Target, a colicin immunity domain-containing protein from Enterobacterales: MCSKKVTTELLELIDNLISGNISATKFEDNYIVMWRIYRDFNAQNEIDNNTKIYIDRVFTAVDLYYSDPEIRDEYDFDEDNLLEEIIKIKNGWELLKNNK

Starting binder, a 125-residue nanobody: QVQLQESGGGLVQAGGSLRLSCAASGSTFRKKIVGWYRQAPGKEREFVATIFKFDDTFYADSVKGRFTISRDNAKNTVYLQMNSLKPEDTAVYYCAAGPRGRSQLYVEAGAWGYWGQGTQVTVSS

Here is the predicted structure of the unmutated complex.
């Protein structure tokens, strides 16, 4: 898998979550696996810094998401918190991308 | 409600090793983000290492290859194994959990909701 395909897959996963095409738990599983490939192949070295930040901020948001409420503490995300945060992250990225 | 307690600090000769422990009560460390920080006298608190939900790790450049962060879920404890210690590693070491707000993979000190009280590490030359 080339580095361009890995980056594209991560971006598509984010858009699929936002549009409701995949569940939060399926997003978590797929995003974490793909993000590791992205890191291990150094794909971040082939994209602009704003997109690198976007991909990494989504990873840290997923790290706060717990589907099981018994594990969640007061700073953790349920499904609605995760979605709201990822929308905020994407909106910030879109503003920077459009302003160049 | 979450309380963190560091242990394992002490005095050690340069080149030596220590293992720091961070035990949690009031919450589980299972699949939780936990970080280690250190603060030398007269300096700002500095990032050392983070362990993420599925045990991915990230280290400050100054400690890569010498320090290892790990987790023991049965003991609800996160460890910092510190090898090849140098005098410049002398500091109070803090563990942190419960990140608040958004940050990148590097984790800013102001982002954490829970901190331990610290354990002193002193490395003599």

The target site is largely helical. Its acidic D63 sits beside nonpolar F59 and L64, with E28, W35, R36, R39 and E85 on other helical stretches. Loops supply aromatic Y66, Y75 and F77 and acidic D73 and D76. The binder meets this surface with its loops CDR1, CDR2 and CDR3. Both chains are numbered sequentially, without an antibody scheme.

All structures and binding outcomes here are computed estimates, and none has been measured. Each round compares a variant with the working design, the best one so far.

## Round 1: I33A

Problem: Does I33A in CDR1 weaken or strengthen binding to the target?

Solution: It strengthens predicted binding and joins the working design. Isoleucine rests against target D63 and L64, whereas alanine only grazes D63. Binder L105 and Y114 also lose contact with target F59 and Y75, respectively. These losses do not explain the gain, though a small side chain may ease crowding.

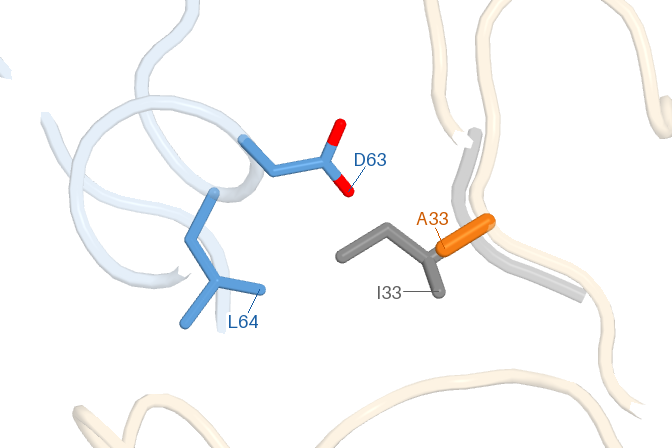
I33A near target D63 and L64, with the old side chain gray, the new one orange and target residues blue. These views use one predicted model apiece and draw its polar contacts as dashes; a bond that most other predictions lack is treated as absent in the text.

## Round 2: K31L and K53H

Problem: Are K31L in CDR1 and K53H in CDR2 together positive, negative or null for affinity?

Solution: Strongly negative, by prediction, so neither is kept. L31 loses the backbone hydrogen bond to target Y66. H53 hydrogen-bonds to target D63 and Y66, but lacks lysine's salt bridge to E28 and its bonds to the V62 and Y65 backbone. Histidine, shorter and mostly neutral, probably cannot serve that network, though either swap may contribute.

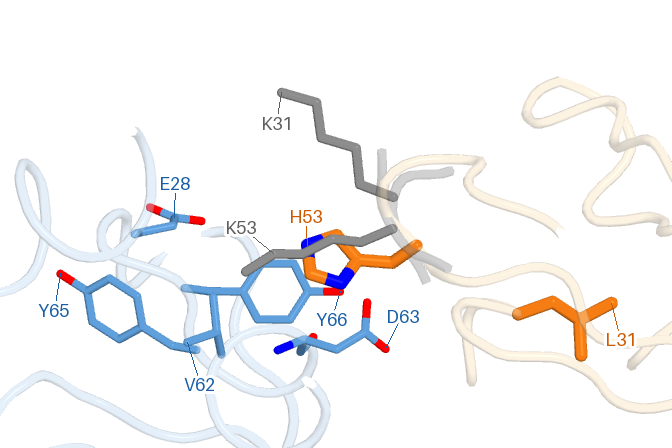
K53H and K31L with target E28, V62, D63, Y65 and Y66.

## Round 3: K32Y and F52V

Problem: Could K32Y in CDR1 and F52V in CDR2 cost the binder some of its grip?

Solution: Yes, the modelled grip loosens, and the working design stands. Binder K32 forms salt bridges with target D73 and D76, hydrogen-bonds to the I71 backbone and lies against Y66. Tyrosine merely brushes D73. V52 retains contact with target F59 and D63, so the lost charge is a plausible cause, though not an isolated one.

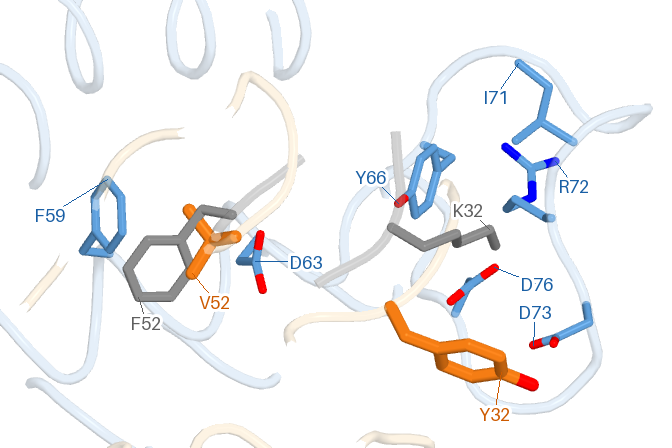
K32Y and F52V with target F59, D63, Y66, I71, D73 and D76.

## Round 4: K32I and Y106R

Problem: Does K32I, paired with Y106R in CDR3, weaken or strengthen binding?

Solution: The pair weakens predicted binding and is dropped. I32 cannot pair with the target's loop acids and only skims Y66. Binder Y106 lies against target T60 and D63, hydrogen-bonding to the latter, while arginine hardly meets T60 and L64. Either loss could matter.

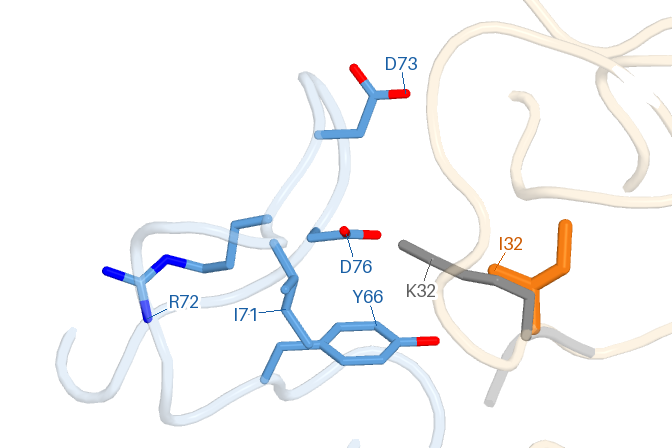
K32I beside target Y66, I71, D73 and D76.

## Round 5: D56S and L105F

Problem: Would you rate D56S in CDR2 with L105F in CDR3 as positive, negative or null?

Solution: Negative, the prediction suggests, so both are set aside. Serine gives up binder D56's salt bridges to target R36 and R39. F105 keeps contact with the target's own D56 and adds W35, and binder F52 and K53 gain packing too. The added contacts evidently do not compensate, but neither swap can be singled out.

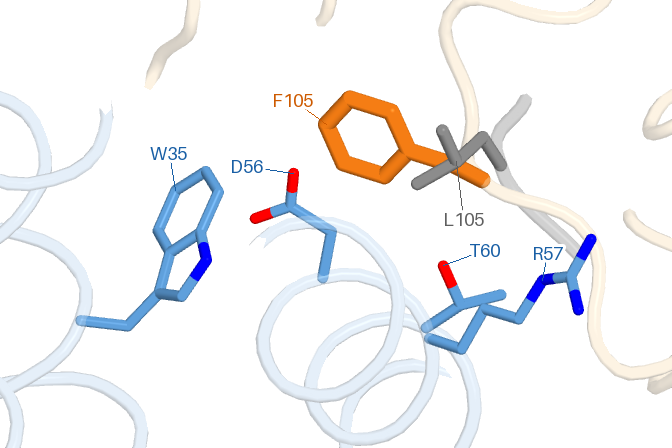
L105F among target W35, D56, R57 and T60.

## Round 6: F52N and K53N

Problem: Could F52N and K53N, neighbours in CDR2, loosen the binder's hold?

Solution: Yes, the computed hold loosens greatly, and neither stays. N52 loses target F59, although binder F58 picks up F59 and W35. N53 hydrogen-bonds to target D63 and Y66 but forfeits the E28 salt bridge and the bonds to the V62 and Y65 backbone. Binder K32 also loses its bond to target I71. Short, neutral amides seem poor substitutes for this ring and charge.

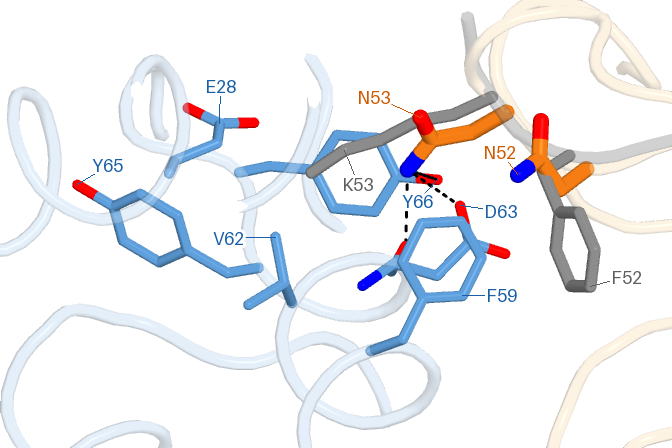
K53N and F52N with target E28, F59, V62, D63, Y65 and Y66.

## Round 7: K53Y

Problem: Does K53Y alone weaken or strengthen binding?

Solution: It sharply weakens predicted binding, so lysine remains. The variant cannot be placed reliably on the target, leaving its contacts unknown. A bulky, neutral ring probably cannot replace an amino group held between target E28 and the backbone of V62 and Y65.

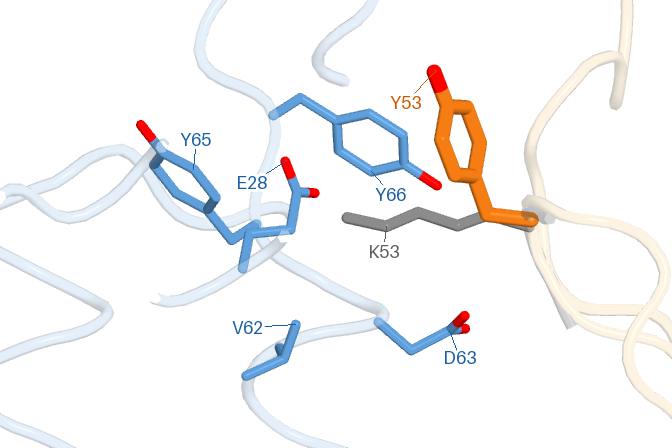
K53Y laid onto the earlier design's pose, near target E28, V62, D63, Y65 and Y66.

## Round 8: F52N

Problem: Is F52N by itself positive, negative or null for affinity?

Solution: Negative in the prediction, so it is dropped. Asparagine keeps target D63 but loses F59. Binder F58 gains target W35, and binder Y114 gains E74 and Y75, apparently without making up for the ring. The setback is smaller than in round 6, suggesting that K53N adds harm there.

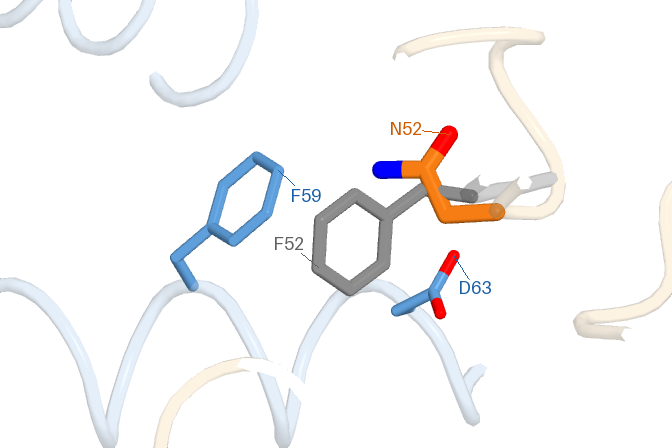
F52N beside target F59 and D63.

## Round 9: Y106M

Problem: Could Y106M in CDR3 cost the binder some grip?

Solution: Yes, the modelled grip slackens, and tyrosine stays. Methionine lies against target D56 and F59 instead of T60 and D63. It has no hydroxyl to donate a hydrogen bond to D63, and its new packing appears not to repay what is lost.

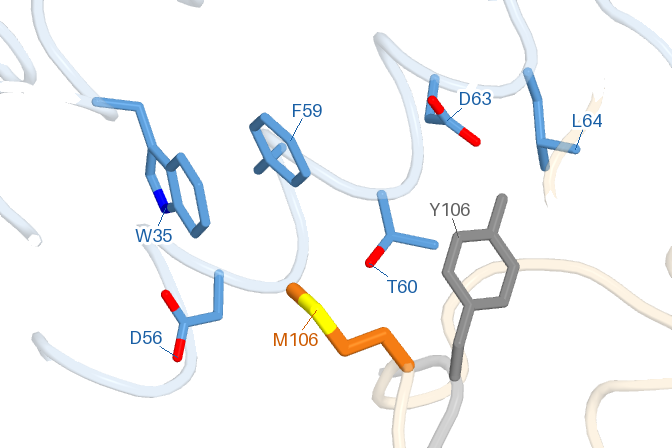
Y106M among target D56, F59, T60 and D63.

## Round 10: G101F and Y106V

Problem: Do G101F and Y106V, both in CDR3, weaken or strengthen binding?

Solution: Neither; predicted binding is about steady, and the working design is unchanged. F101 trades glycine's faint contact with target Y75 and F77 for a light touch on L64. V106 has no lasting contact, and binder P99 loses target L64. The contacts do not explain this tolerance, but Y106 is evidently replaceable in some settings.

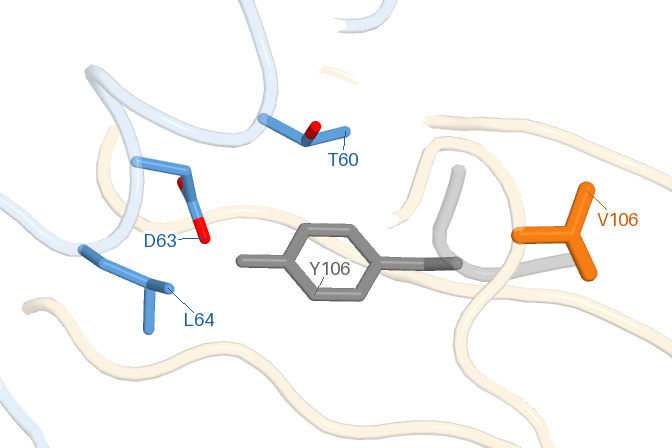
Y106V near target T60, D63 and L64.

## Round 11: F52H and P99L

Problem: How would you rate F52H with P99L in CDR3: positive, negative or null?

Solution: Negative, as computed, so neither is retained. H52 gains a hydrogen bond to target D63 but loses F59, while L99 meets target L64 as proline does. The binder shifts, bringing its F58 and L105 against target W35 and its R102 into a salt bridge with E85. Paired swaps and a moved pose leave the cause uncertain.

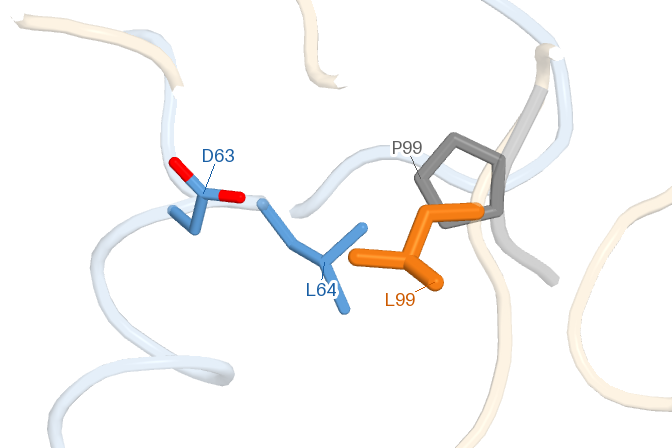
P99L beside target D63 and L64.

## Round 12: F52K

Problem: Could F52K reduce the binder's grip on the target?

Solution: Yes, the predicted grip loosens, so phenylalanine stays. Lysine still touches target F59 and D63, without forming a salt bridge there, and binder R102 gains one with target E85. A flexible, charged chain probably fits this spot less well than a flat, nonpolar ring, even with the same neighbours.

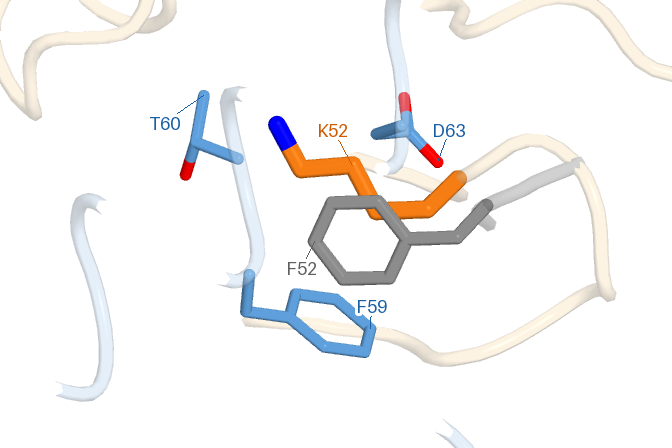
K52 from the F52K swap beside target F59, T60 and D63.

## Round 13: K32W and R100Y

Problem: Does K32W, with R100Y in CDR3, weaken or strengthen binding?

Solution: The pair greatly weakens modelled binding and is discarded. W32 leans on target Y75 and abandons lysine's loop contacts, while binder K31 switches from target Y66 to I71 and D76. Position 100 goes from grazing target Y75 to meeting T60, D63 and L64, with a hydrogen bond to D63. Binder K53 and F54 both lose target E28, so the damage may spread beyond the swapped positions.

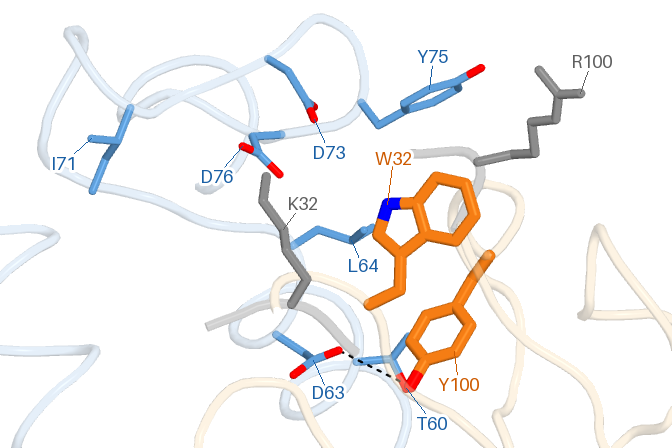
K32W and R100Y with target T60, D63, L64, D73, Y75 and D76.

## Round 14: K32N

Problem: Is K32N alone positive, negative or null for affinity?

Solution: Negative, by prediction, and lysine is retained. Asparagine only brushes target Y66, losing the links to I71, D73 and D76. Binder K31 takes over the salt bridges, while binder P99 loses target L64. This suggests that the acidic loop is best served by a long, positive side chain at position 32 itself.

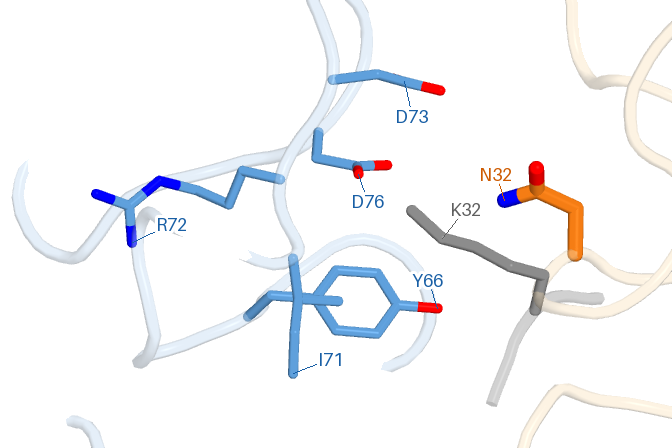
K32N beside target Y66, I71, D73 and D76.

## Round 15: S103P

Problem: Could S103P in CDR3 cost the binder some of its hold?

Solution: Yes, the computed hold loosens, so serine remains. Serine hydrogen-bonds to target E85 through both backbone and side chain. Proline rests against target L64, F77 and E85 but has neither a hydroxyl nor a backbone NH. That loss, or a stiffer loop, may outweigh binder R102's new salt bridge to E85.

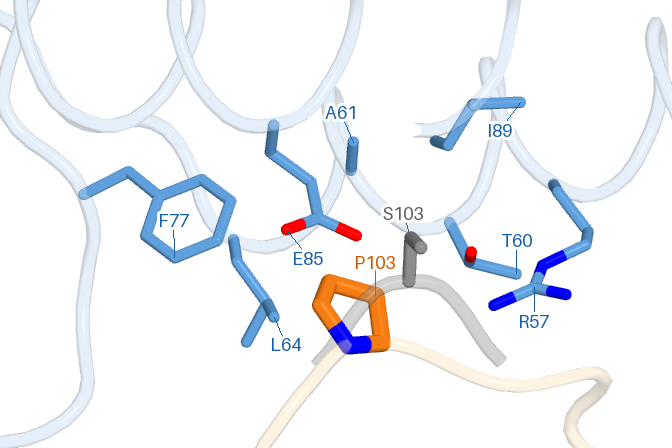
S103P among target T60, L64, F77 and E85.

## Round 16: A33L and R100S

Problem: Do A33L in CDR1 and R100S in CDR3 weaken or strengthen binding?

Solution: They weaken predicted binding severely and are dropped. L33, like alanine, only grazes target D63, and S100 loses a faint contact with target Y75, which binder Y114 now meets. Binder K32 loses its bond to the target's I71 backbone. Bulk at 33 may disturb CDR1, consistent with round 1, but these modest changes do not fully explain so large a fall.

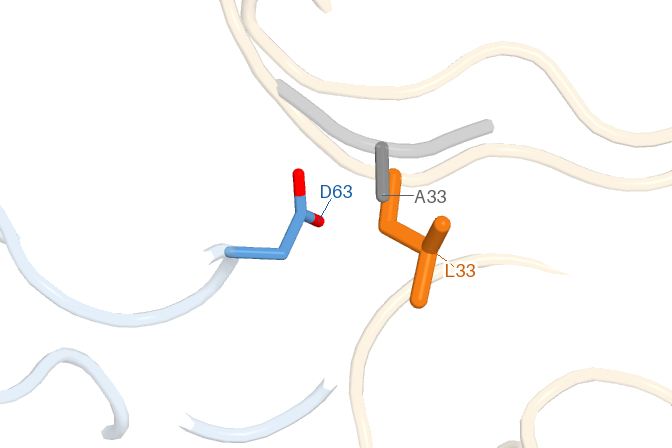
A33L beside target D63.

## Round 17: F54D and R102V

Problem: Would you rate F54D in CDR2 with R102V in CDR3 as positive, negative or null?

Solution: Strongly positive in the prediction, and both join the working design. Where arginine skims target L64, F77 and E85, V102 nestles against R57, A61, F77 and E85. Binder Q104 gains target I53, and binder L105 gains W35 and F59. D54 gives up the ring's packing against target E28 and I32, only brushing I32 and R36. Compact valine may seat CDR3 more closely, and aspartate may suit the nearby positive R36, but neither swap is tested alone.

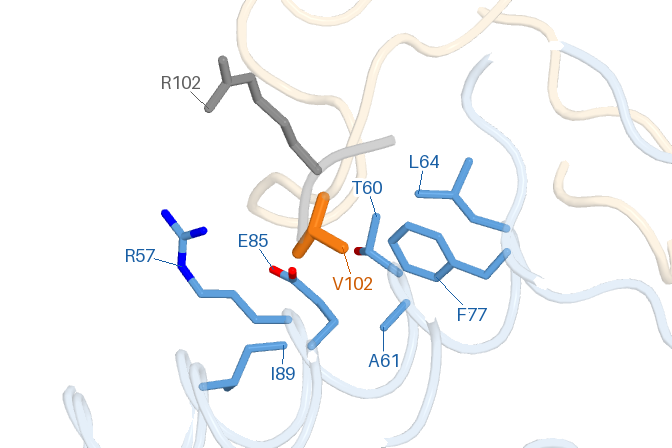
R102V among target R57, A61, L64, F77 and E85.

## Round 18: D56N

Problem: Could D56N in the binder's CDR2 cost it some grip?

Solution: No, the predicted grip stays about as before, and the working design keeps aspartate. Asparagine exchanges the salt bridges to target R36 and R39 for a hydrogen bond to R36 and added contact with W35. A neutral polar group seems sufficient when it stays engaged.

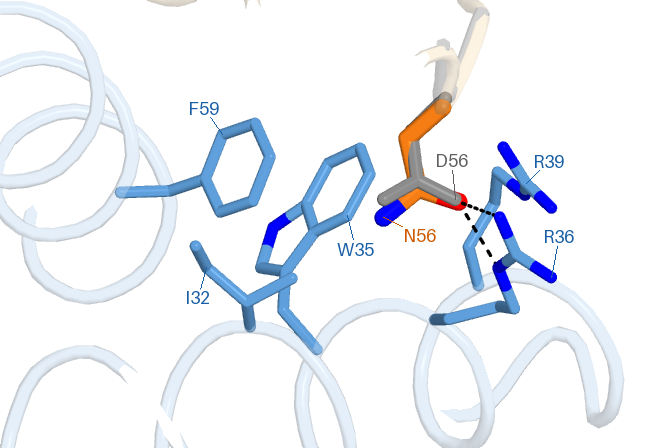
Binder D56N near target W35, R36 and R39.

## What the predictions favor

The best design overall comes from round 17. It carries I33A, F54D and R102V and is predicted to bind far better than the start.

Final binder: QVQLQESGGGLVQAGGSLRLSCAASGSTFRKKAVGWYRQAPGKEREFVATIFKDDDTFYADSVKGRFTISRDNAKNTVYLQMNSLKPEDTAVYYCAAGPRGVSQLYVEAGAWGYWGQGTQVTVSS

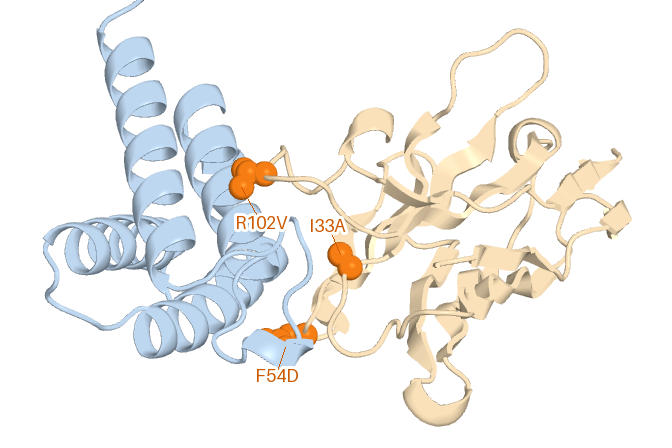
The final complex, with the target pale blue, the binder pale orange and side chains that differ from the start as orange spheres.

The predictions favor lysines at binder positions 32 and 53, the first reaching target D73 and D76, the second linking target E28 with the V62 and Y65 backbone. They also favor phenylalanine at 52, against target F59 and D63, and a small residue at 33. Binder position 56 accepts aspartate or asparagine facing target R36.

In CDR3, they favor compact V102, in combination with D54 in CDR2, along with hydrogen-bonding S103. Nonpolar L105 covers target W35 and F59, and Y106 bonds to target D63, though one paired swap does without that tyrosine.

The changes to avoid, by these predictions, are neutral replacements for K32 or K53, polar or charged residues at 52, proline at 103 and probably bulk at 33. New contacts elsewhere generally fail to make up for them.